The starting design is a 94-residue helical minibinder set against a Paenibacillus protein, or possibly one domain of it, classed among the glycosyltransferases involved in cell wall biogenesis.

Target sequence: MRSSLSAVLPEMETEKMPKSGFQAGYALGFQIGKEDSRRPFNGTSIIIPAHLPGEDVMGTIQKIEALTPHPYELIVANAGSSEITMQYLQKRTGAVRHIAARNGEGIAGVLNKAVFAAHGQILAVLIGVSPNTDNWMIDLMLELERESSVKTIYVRSGNEDVLSRMNVSCFLFRRELLSDIGWWDEGLATLKESVSEWLGRIPNQNRIMVEASGRFI

Starting design: SIVESLLKKLEKGGLSPKEKEALIKIIVRNLADPEEIKKTKIRFLKAFIKENKNNPELVKIGSELLAIAEEAAKKNLSREEVIGLFAGFLFESS

Predicted complex (target, then binder):
């Protein structure tokens, strides 16, 4: 070595300069680690709005736990779930965060509180669906990471193309989007209205629609 | 087994550079996240190697990741260094 690398040159040190696979990966990983140090949680914040008595919140939590890669945190934004669901959530304190509506507070208000309490830079909101495949989160995260301009991925169930009428089963978004377009309008009557209105504020180049494709039940 | 699925997806290949980068980001966050699971990570990697003994590439990947985890524990490497080593190896091997 000393023999050939007398080449010497500041720019000729092979293993220190090139954008090799290992060196490029190390730089990327080190950068991620620095971001982790500034942010104690680098996982996904998964939010389950619970606003209708017939929803299977327990089953959804179980599916998330079975099918979702760590790190993640799980938050239930509760505006009217059943007593059985409330008792289950009490047993899950520490594993599942629970934010309940105050008297008279609607689901959009509780959702804003859940998002405010969430620690993740990527947030996922599951609307009346449960994960059905072990790659549901990974596939959506890969779509979100594919292009730097994309700040949200939203999942359509059914065939409706008009956003205000679309059944959105899940969406992932970057927390920074809240600085760009704001928070949910607490004056809207339903979760569907709140979600479609909020998604509609997002420039087309910053949002991508995908099909459910069996990821959810 | 979710980390196992991620490593298998990476080993199978066919990913664009951006897809590979995104996948590696997810993998290393899952391998190097919180300190209280360090022993659990080593046990996971040992089990991963054993369960995939019929796939030499997965055994190689698991063995190198295990070596990194063990060296990091011995040398008290920073979290940034550990994530860097995991990502460096995964980029090189994929």
């Amino acid at each position: 070595m000393r023999s050939s690398l007398s080449a010497v040159l500041p720019e000729m040190e092979t293993e220190k300069m090139p954008k090799s696979g290992f060196q490029a990966g190390y730089a990327l990983g080190f950068q991620i680690g620095k971001e982790d140090s500034r942010r104690p949680f680098n996982g996904t914040s998964i939010i389950i709005p619970a606003h209708l008595p017939g929803e299977d919140v327990m089953g959804t939590i179980q599916k998330i736990e079975a099918l979702t890669p760590h790190p993640y945190e799980l938050i239930v934004a509760n505006a009217g779930s059943s007593e059985i669901t409330m008792q289950y959530l009490q047993k899950r304190t520490g594993a599942v965060r629970h934010i309940a509506a105050r008297n008279g507070e609607g689901i959009a208000g509780v959702l804003n509180k859940a998002v405010f309490a969430a620690h993740g830079q990527i947030l996922a909101v599951l609307i009346g669906v449960s994960p059905n495949t072990d790659n549901w989160m990974i596939d959506l995260m890969l779509e979100l990471e594919r292009e730097s301009s994309v700040k949200t991925i939203y999942v359509r169930s059914g065939n409706e193309d008009v956003l205000s009428r679309m059944n959105v089963s899940c969406f992932l978004f970057r927390r920074e989007l809240l600085s760009d377009i704001g928070w949910w309008d607490e004056g809207l009557a339903t979760l569907k209205e709140s979600v479609s209105e909020w998604l509609g504020r997002i420039p087309n180049q910053n949002r991508i629609m995908v099909e459910a494709s069996g990821r959810f039940i | 087994s979710i980390v196992e699925s991620l490593l298998k997806k990476l080993e199978k290949g066919g990913l664009s550079p951006k897809e590979k980068e995104a996948l590696i980001k997810i993998i290393v966050r899952n391998l190097a996240d919180p300190e209280e699971i360090k022993k659990t990570k080593i046990r996971f990697l040992k089990a991963f190697i054993k369960e995939n003994k019929n796939n030499p590439e997965l055994v190689k990947i698991g063995s190198e990741l295990l070596a990194i985890a063990e060296e990091a524990a011995k040398k008290n490497l920073s979290r940034e260094e550990v994530i860097g080593l995991f990502a460096g190896f995964l980029f090189e091997s994929s």

All structures here are predicted, and every binding outcome is computed from their interfaces rather than measured. Target residues are marked as such; all others belong to the binder.

On helix 1, Ile2 rests on target Leu67, Thr68 and Pro69, and Leu6 on target Ile138. Helix 2 meets target Leu28, Ile32 and Met141, while its Glu19 forms a salt bridge with target Arg146 and its Asn30 hydrogen-bonds to the backbone of target His70. Helix 5 follows the target helix from Phe22 to Asp36, where the binder's Arg79 makes another salt bridge. Each trial alters the parent sequence, meaning the best design so far.

Problem. What follows from changing Glu21 to Arg and Arg79 to Val?

Solution. The design ranks worse. Position 21 still lies against target Leu28, but Val79 gives up the salt bridge to target Asp36 and only grazes target Gly33, which Ile83 now contacts. Valine may be too short to compensate, although the charge reversal at 21 could also matter.

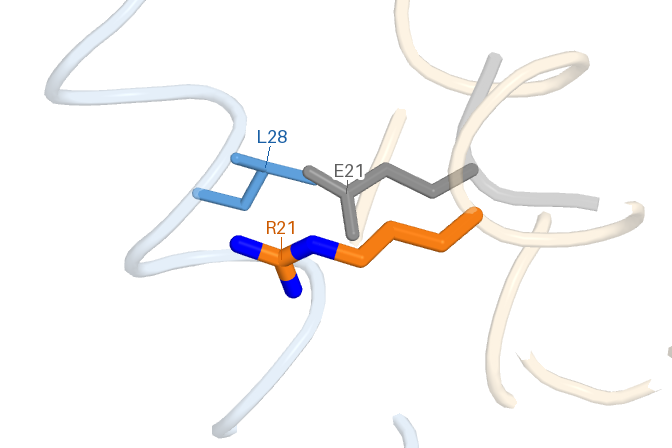
Glu21 to Arg beside target Leu28, with the old side chain gray, the new one orange and the target blue. In every panel, a dashed line is a polar contact in that particular model; the text counts only contacts that most of the models share.

Problem. How does Arg79 to Tyr fare alone?

Solution. It ranks about the same and is not kept. The salt bridge disappears, but the ring lies along target Gly33, Asp36 and Ser37, suggesting that broader packing can offset the lost charge pair.

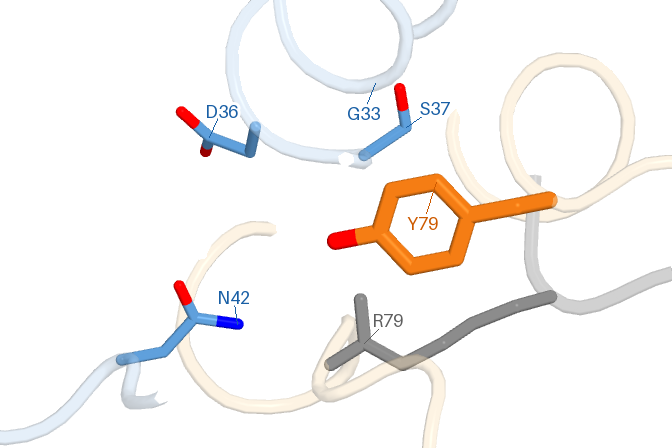
Arg79 to Tyr with target Gly33, Asp36 and Ser37.

Problem. What is the effect of Glu19 to Gln with Ala22 to Lys?

Solution. Predicted binding is essentially unchanged, so the parent sequence stays. Gln19 trades the salt bridge with target Arg146 for a hydrogen bond to the backbone of target Leu142. Both new side chains contact target Leu142 and Glu145, and Leu23 reaches target Ile138. The gains and losses may cancel.

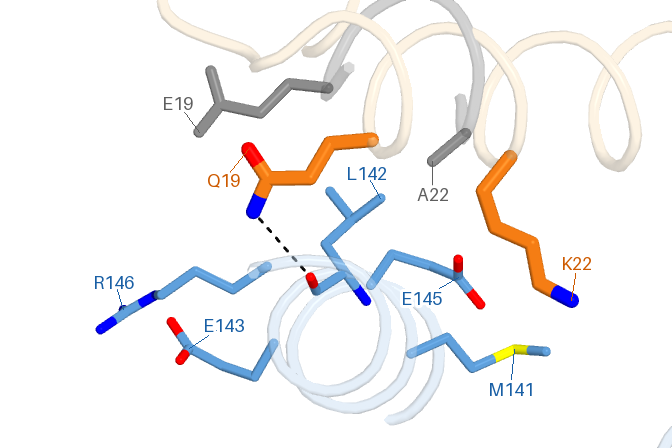
Glu19 to Gln and Ala22 to Lys near target Leu142, Glu145 and Arg146.

Problem. What if Glu19 to Gln is paired with Glu71 to Lys?

Solution. This pair is predicted to improve binding and enters the parent sequence. Gln19 and Leu23 make the same contacts as in the previous trial, while Ala22 eases off target Glu145. On helix 4, position 71 goes from no consistent contact to brushing target Leu5. So faint a touch hardly explains the gain, and neither substitution can be credited alone.

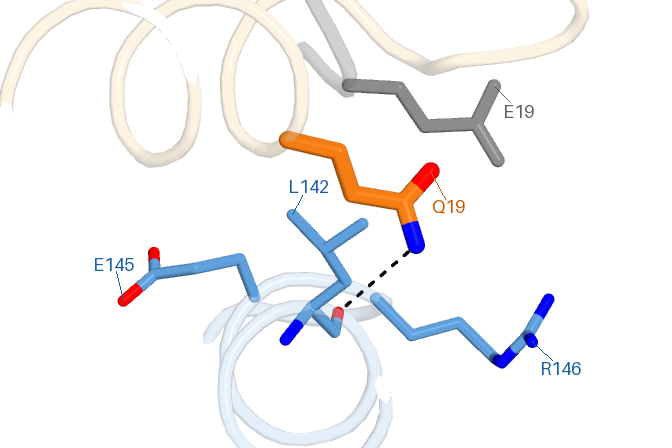
Glu19 to Gln with target Leu142, Glu145 and Arg146.

Problem. How do Gln19 to Trp and Lys25 to Tyr perform together?

Solution. They rank far worse. In the parent sequence, Gln19 bonds to the target backbone and Lys25 lies across target Leu28 and Ile32; the variant cannot be placed reliably. The bulky rings may not fit along helix 2.

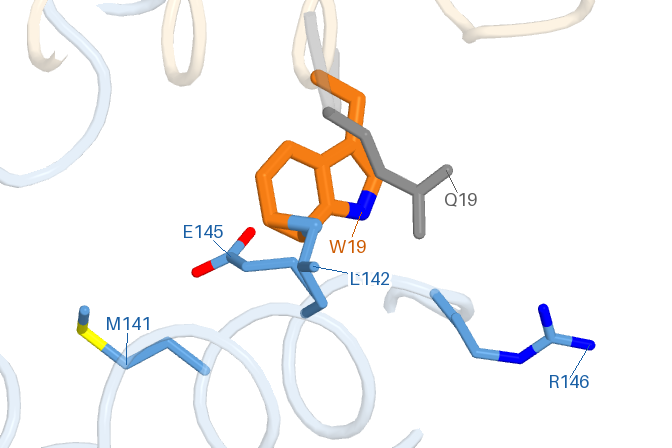
Gln19 to Trp near target Met141, Leu142, Glu145 and Arg146.

Problem. What does Gln19 to Phe do by itself?

Solution. It is predicted to impair binding severely, again leaving the binder's position uncertain. Phenylalanine's side chain cannot hydrogen-bond to target Leu142, and a rigid ring probably suits this partly charged patch poorly.

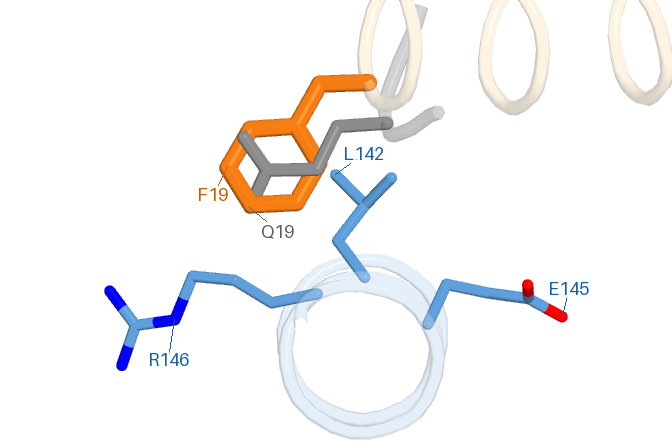
Gln19 to Phe beside target Leu142, Glu145 and Arg146.

Problem. Where does Gln19 to Met with Glu21 to Phe rank?

Solution. It ranks worse. Met19 still touches target Leu142 but loses the hydrogen bond and the contact with target Glu145, while Phe21 stays on target Leu28. Ala22 regains target Glu145, but Lys9 leaves target Ile138 and Arg29 leaves target Pro71. This fits a preference for a polar residue at 19, though Phe21 may share the blame.

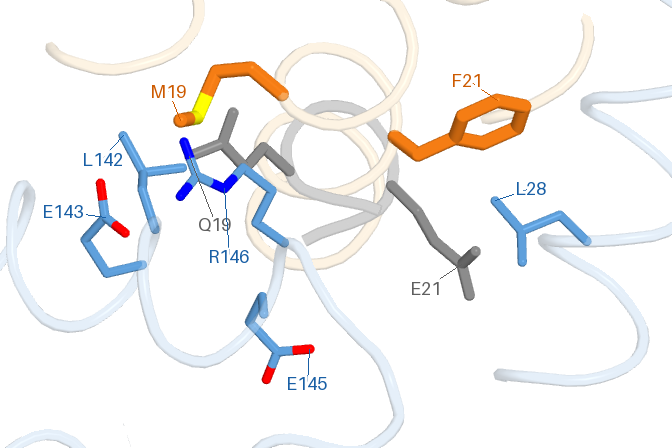
Gln19 to Met and Glu21 to Phe with target Leu28, Leu142 and Glu145.

Problem. What comes of Glu64 to Lys and Glu81 to Gln?

Solution. The ranking hardly moves, and neither is retained. Position 64 loses a faint contact with target Met1, and position 81 still just skims target Tyr26 and Phe30. Both appear peripheral.

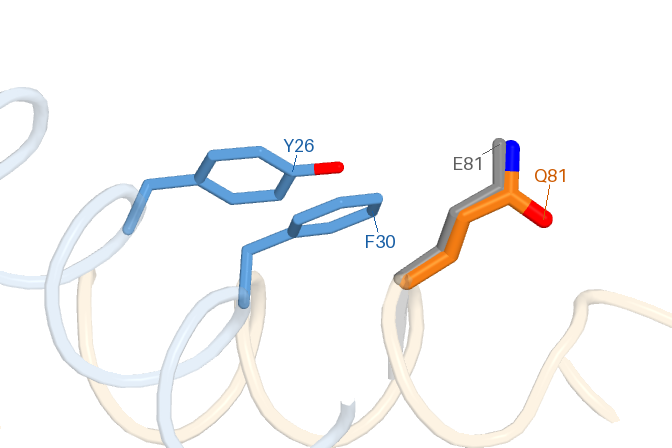
Glu81 to Gln near target Tyr26 and Phe30.

Problem. How does the design respond to Arg79 to Met and Leu85 to Ile?

Solution. It is predicted to bind far worse, with no dependable bound arrangement. Methionine cannot keep the salt bridge to target Asp36, and isoleucine, branched close to the backbone, may disturb helix 5 where Leu85 met target Tyr26. Since Tyr79 was tolerated, the lost bridge alone is an unlikely explanation.

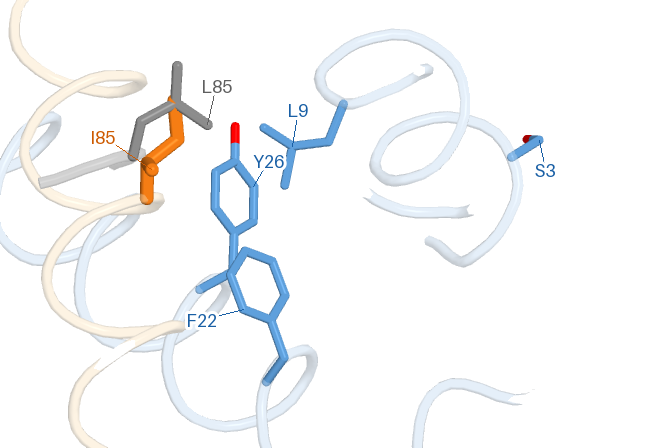
Leu85 to Ile with target Leu9, Phe22 and Tyr26.

Problem. What happens on changing Lys25 to Glu?

Solution. The variant ranks better and becomes the parent sequence. Lys25 touched target Leu28 and Ile32, whereas Glu25 keeps only the latter, so the contacts do not explain the gain. One possibility is a better charge balance on helix 2, with Arg29 one turn away.

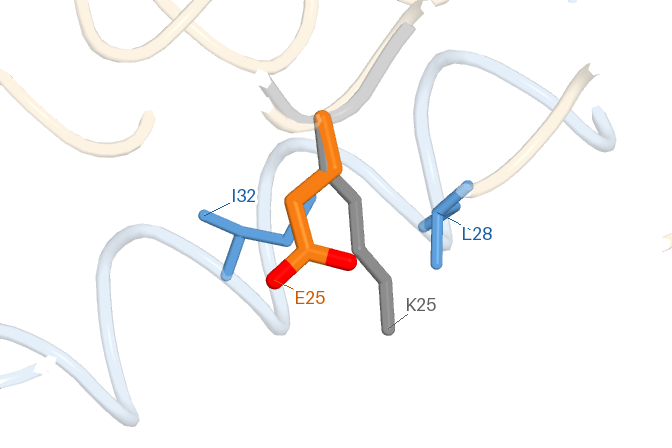
Lys25 to Glu beside target Leu28 and Ile32.

Problem. What do Glu81 to Val and Gly88 to Trp bring?

Solution. Together they are predicted to impair binding greatly. Val81 grazes target Leu9 instead of target Tyr26 and Phe30. Gly88 sat lightly against the target helix; Trp88 presses on target Arg2, Phe22 and Tyr26, and Glu92 loses target Phe22. The large ring may wedge the helices apart despite its new contacts, but its effect is not isolated.

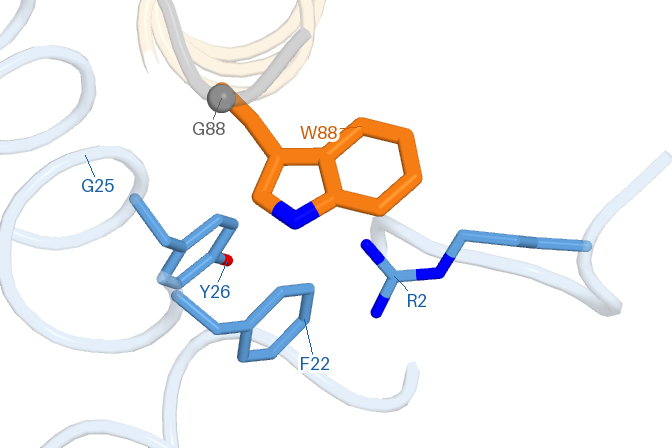
Gly88 to Trp among target Arg2, Phe22, Gly25 and Tyr26.

Problem. How does Ala22 to Lys with Gly84 to Gln compare?

Solution. The design is predicted to bind better, and both substitutions carry forward. Marginal contacts become full ones: Lys22 lies on target Leu142 and Glu145, and Gln84 on target Tyr26, Gly29 and Phe30. Ile24 and Phe91 also gain packing, while Arg79 and Glu80 lose some. The longer side chains plausibly fill gaps, though their contributions cannot be separated.

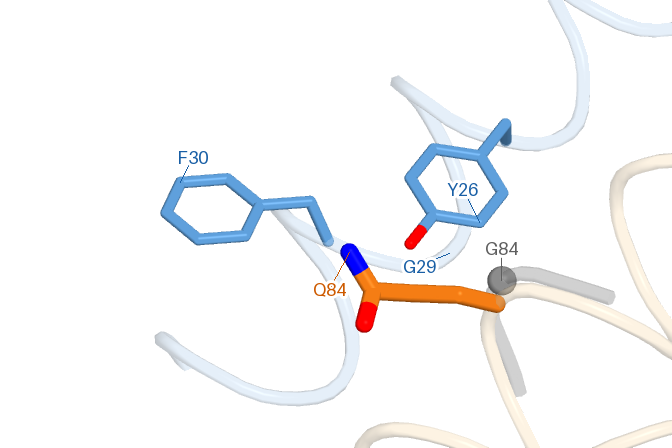
Gly84 to Gln with target Tyr26, Gly29 and Phe30.

Problem. What results from Ala87 to Ser and Phe91 to Leu?

Solution. The pair ranks about level with the parent sequence, which stands. Where alanine made little contact, Ser87 hydrogen-bonds to the backbone of target Gly25 and Gly29. The smaller Leu91 keeps target Ala24 and Gly25 but loses target Gly21, perhaps offsetting any benefit.

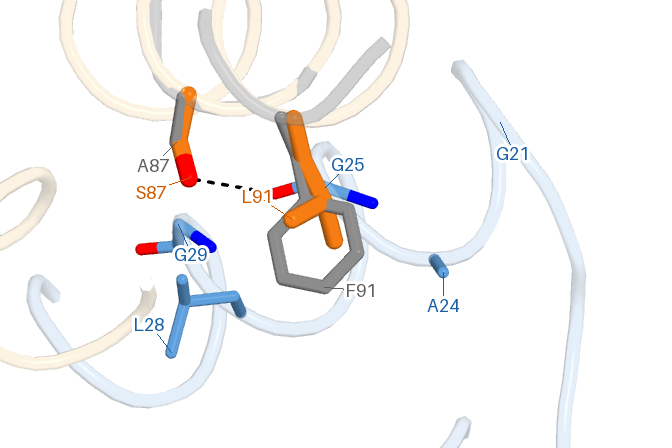
Ala87 to Ser and Phe91 to Leu along target Gly21, Ala24, Gly25 and Gly29.

Problem. How do Leu6 to Ala and Gln84 to Gly affect the design?

Solution. It ranks far worse. Ala6 scarcely reaches target Ile138, and Gly84 gives up close packing on target Tyr26, Gly29 and Phe30. Leu23, Ile24 and Arg29 also lose contacts, although Lys9, Gln19 and Ile26 find new ones. Shortening both side chains probably leaves hollows in two separate patches, and either could dominate.

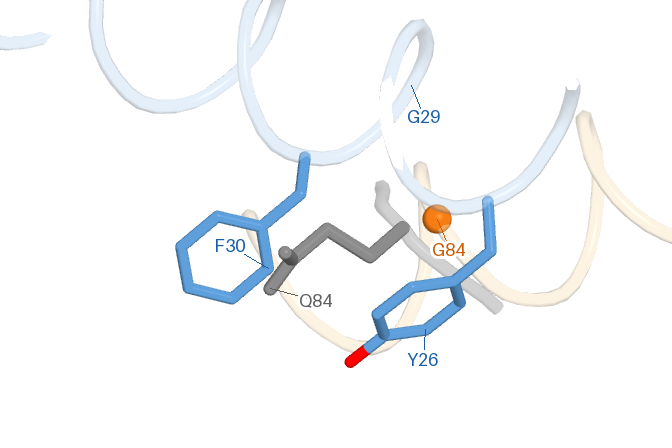
Gln84 to Gly beside target Tyr26, Gly29 and Phe30.

Problem. What is the outcome of Lys18 to Glu with Ile24 to Leu?

Solution. This variant is predicted to bind far worse, and its placement is too uncertain to read contacts from. Lys18 lay just within reach of target Glu145, which could repel a glutamate, and leucine may not reproduce the fit of Ile24 on target Leu28. Both explanations are tentative.

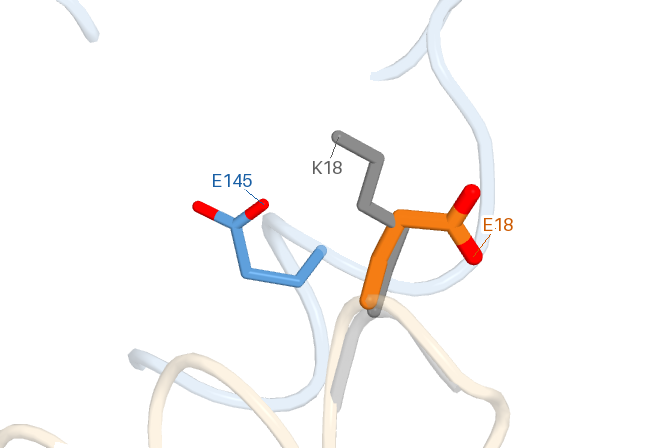
Lys18 to Glu near target Glu145.

The best design overall carries Glu19 to Gln, Ala22 to Lys, Lys25 to Glu, Glu71 to Lys and Gly84 to Gln. It ranks far better than the starting design, and its interface is predicted with confidence.

Final design: SIVESLLKKLEKGGLSPKQKEKLIEIIVRNLADPEEIKKTKIRFLKAFIKENKNNPELVKIGSELLAIAEKAAKKNLSREEVIQLFAGFLFESS

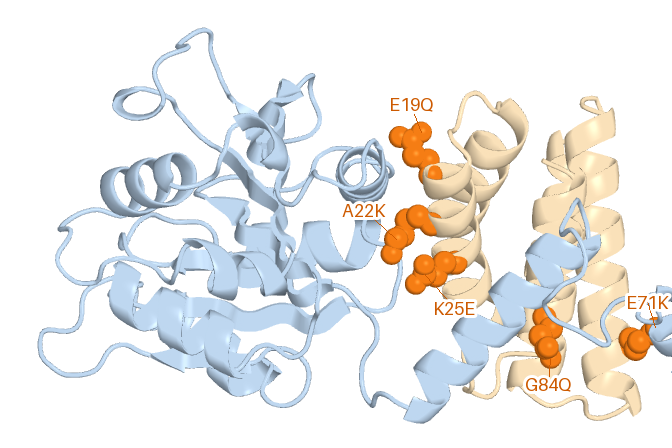
The final complex, with the target pale blue, the binder pale orange and side chains that differ from the start as orange spheres.

The predictions favor a binder that covers two target surfaces. On the first, nonpolar Ile2, Leu6, Leu23 and Ile26 cover target Pro69, Ile138 and Met141. Polar partners surround them: Ser5 for target Asp134, Lys9 for target Asp139, and the amides of Gln19 and Asn30 for the target backbone, with the long Lys22 across target Leu142 and Glu145.

On the second, the target's glycine-rich helix, the predictions favor nonpolar packing from Ile24, Ile83 and Phe91, the reach of Gln84, and glutamate over lysine at 25. Position 79 accepts arginine or tyrosine against target Asp36.

The clearest thing to avoid is an aromatic ring at 19. Paired substitutions also caution, less directly, against bulk at 88, shortening 6 and 84, valine or methionine at 79, a negative charge at 18, and assuming that leucine and isoleucine are interchangeable at 24 and 85.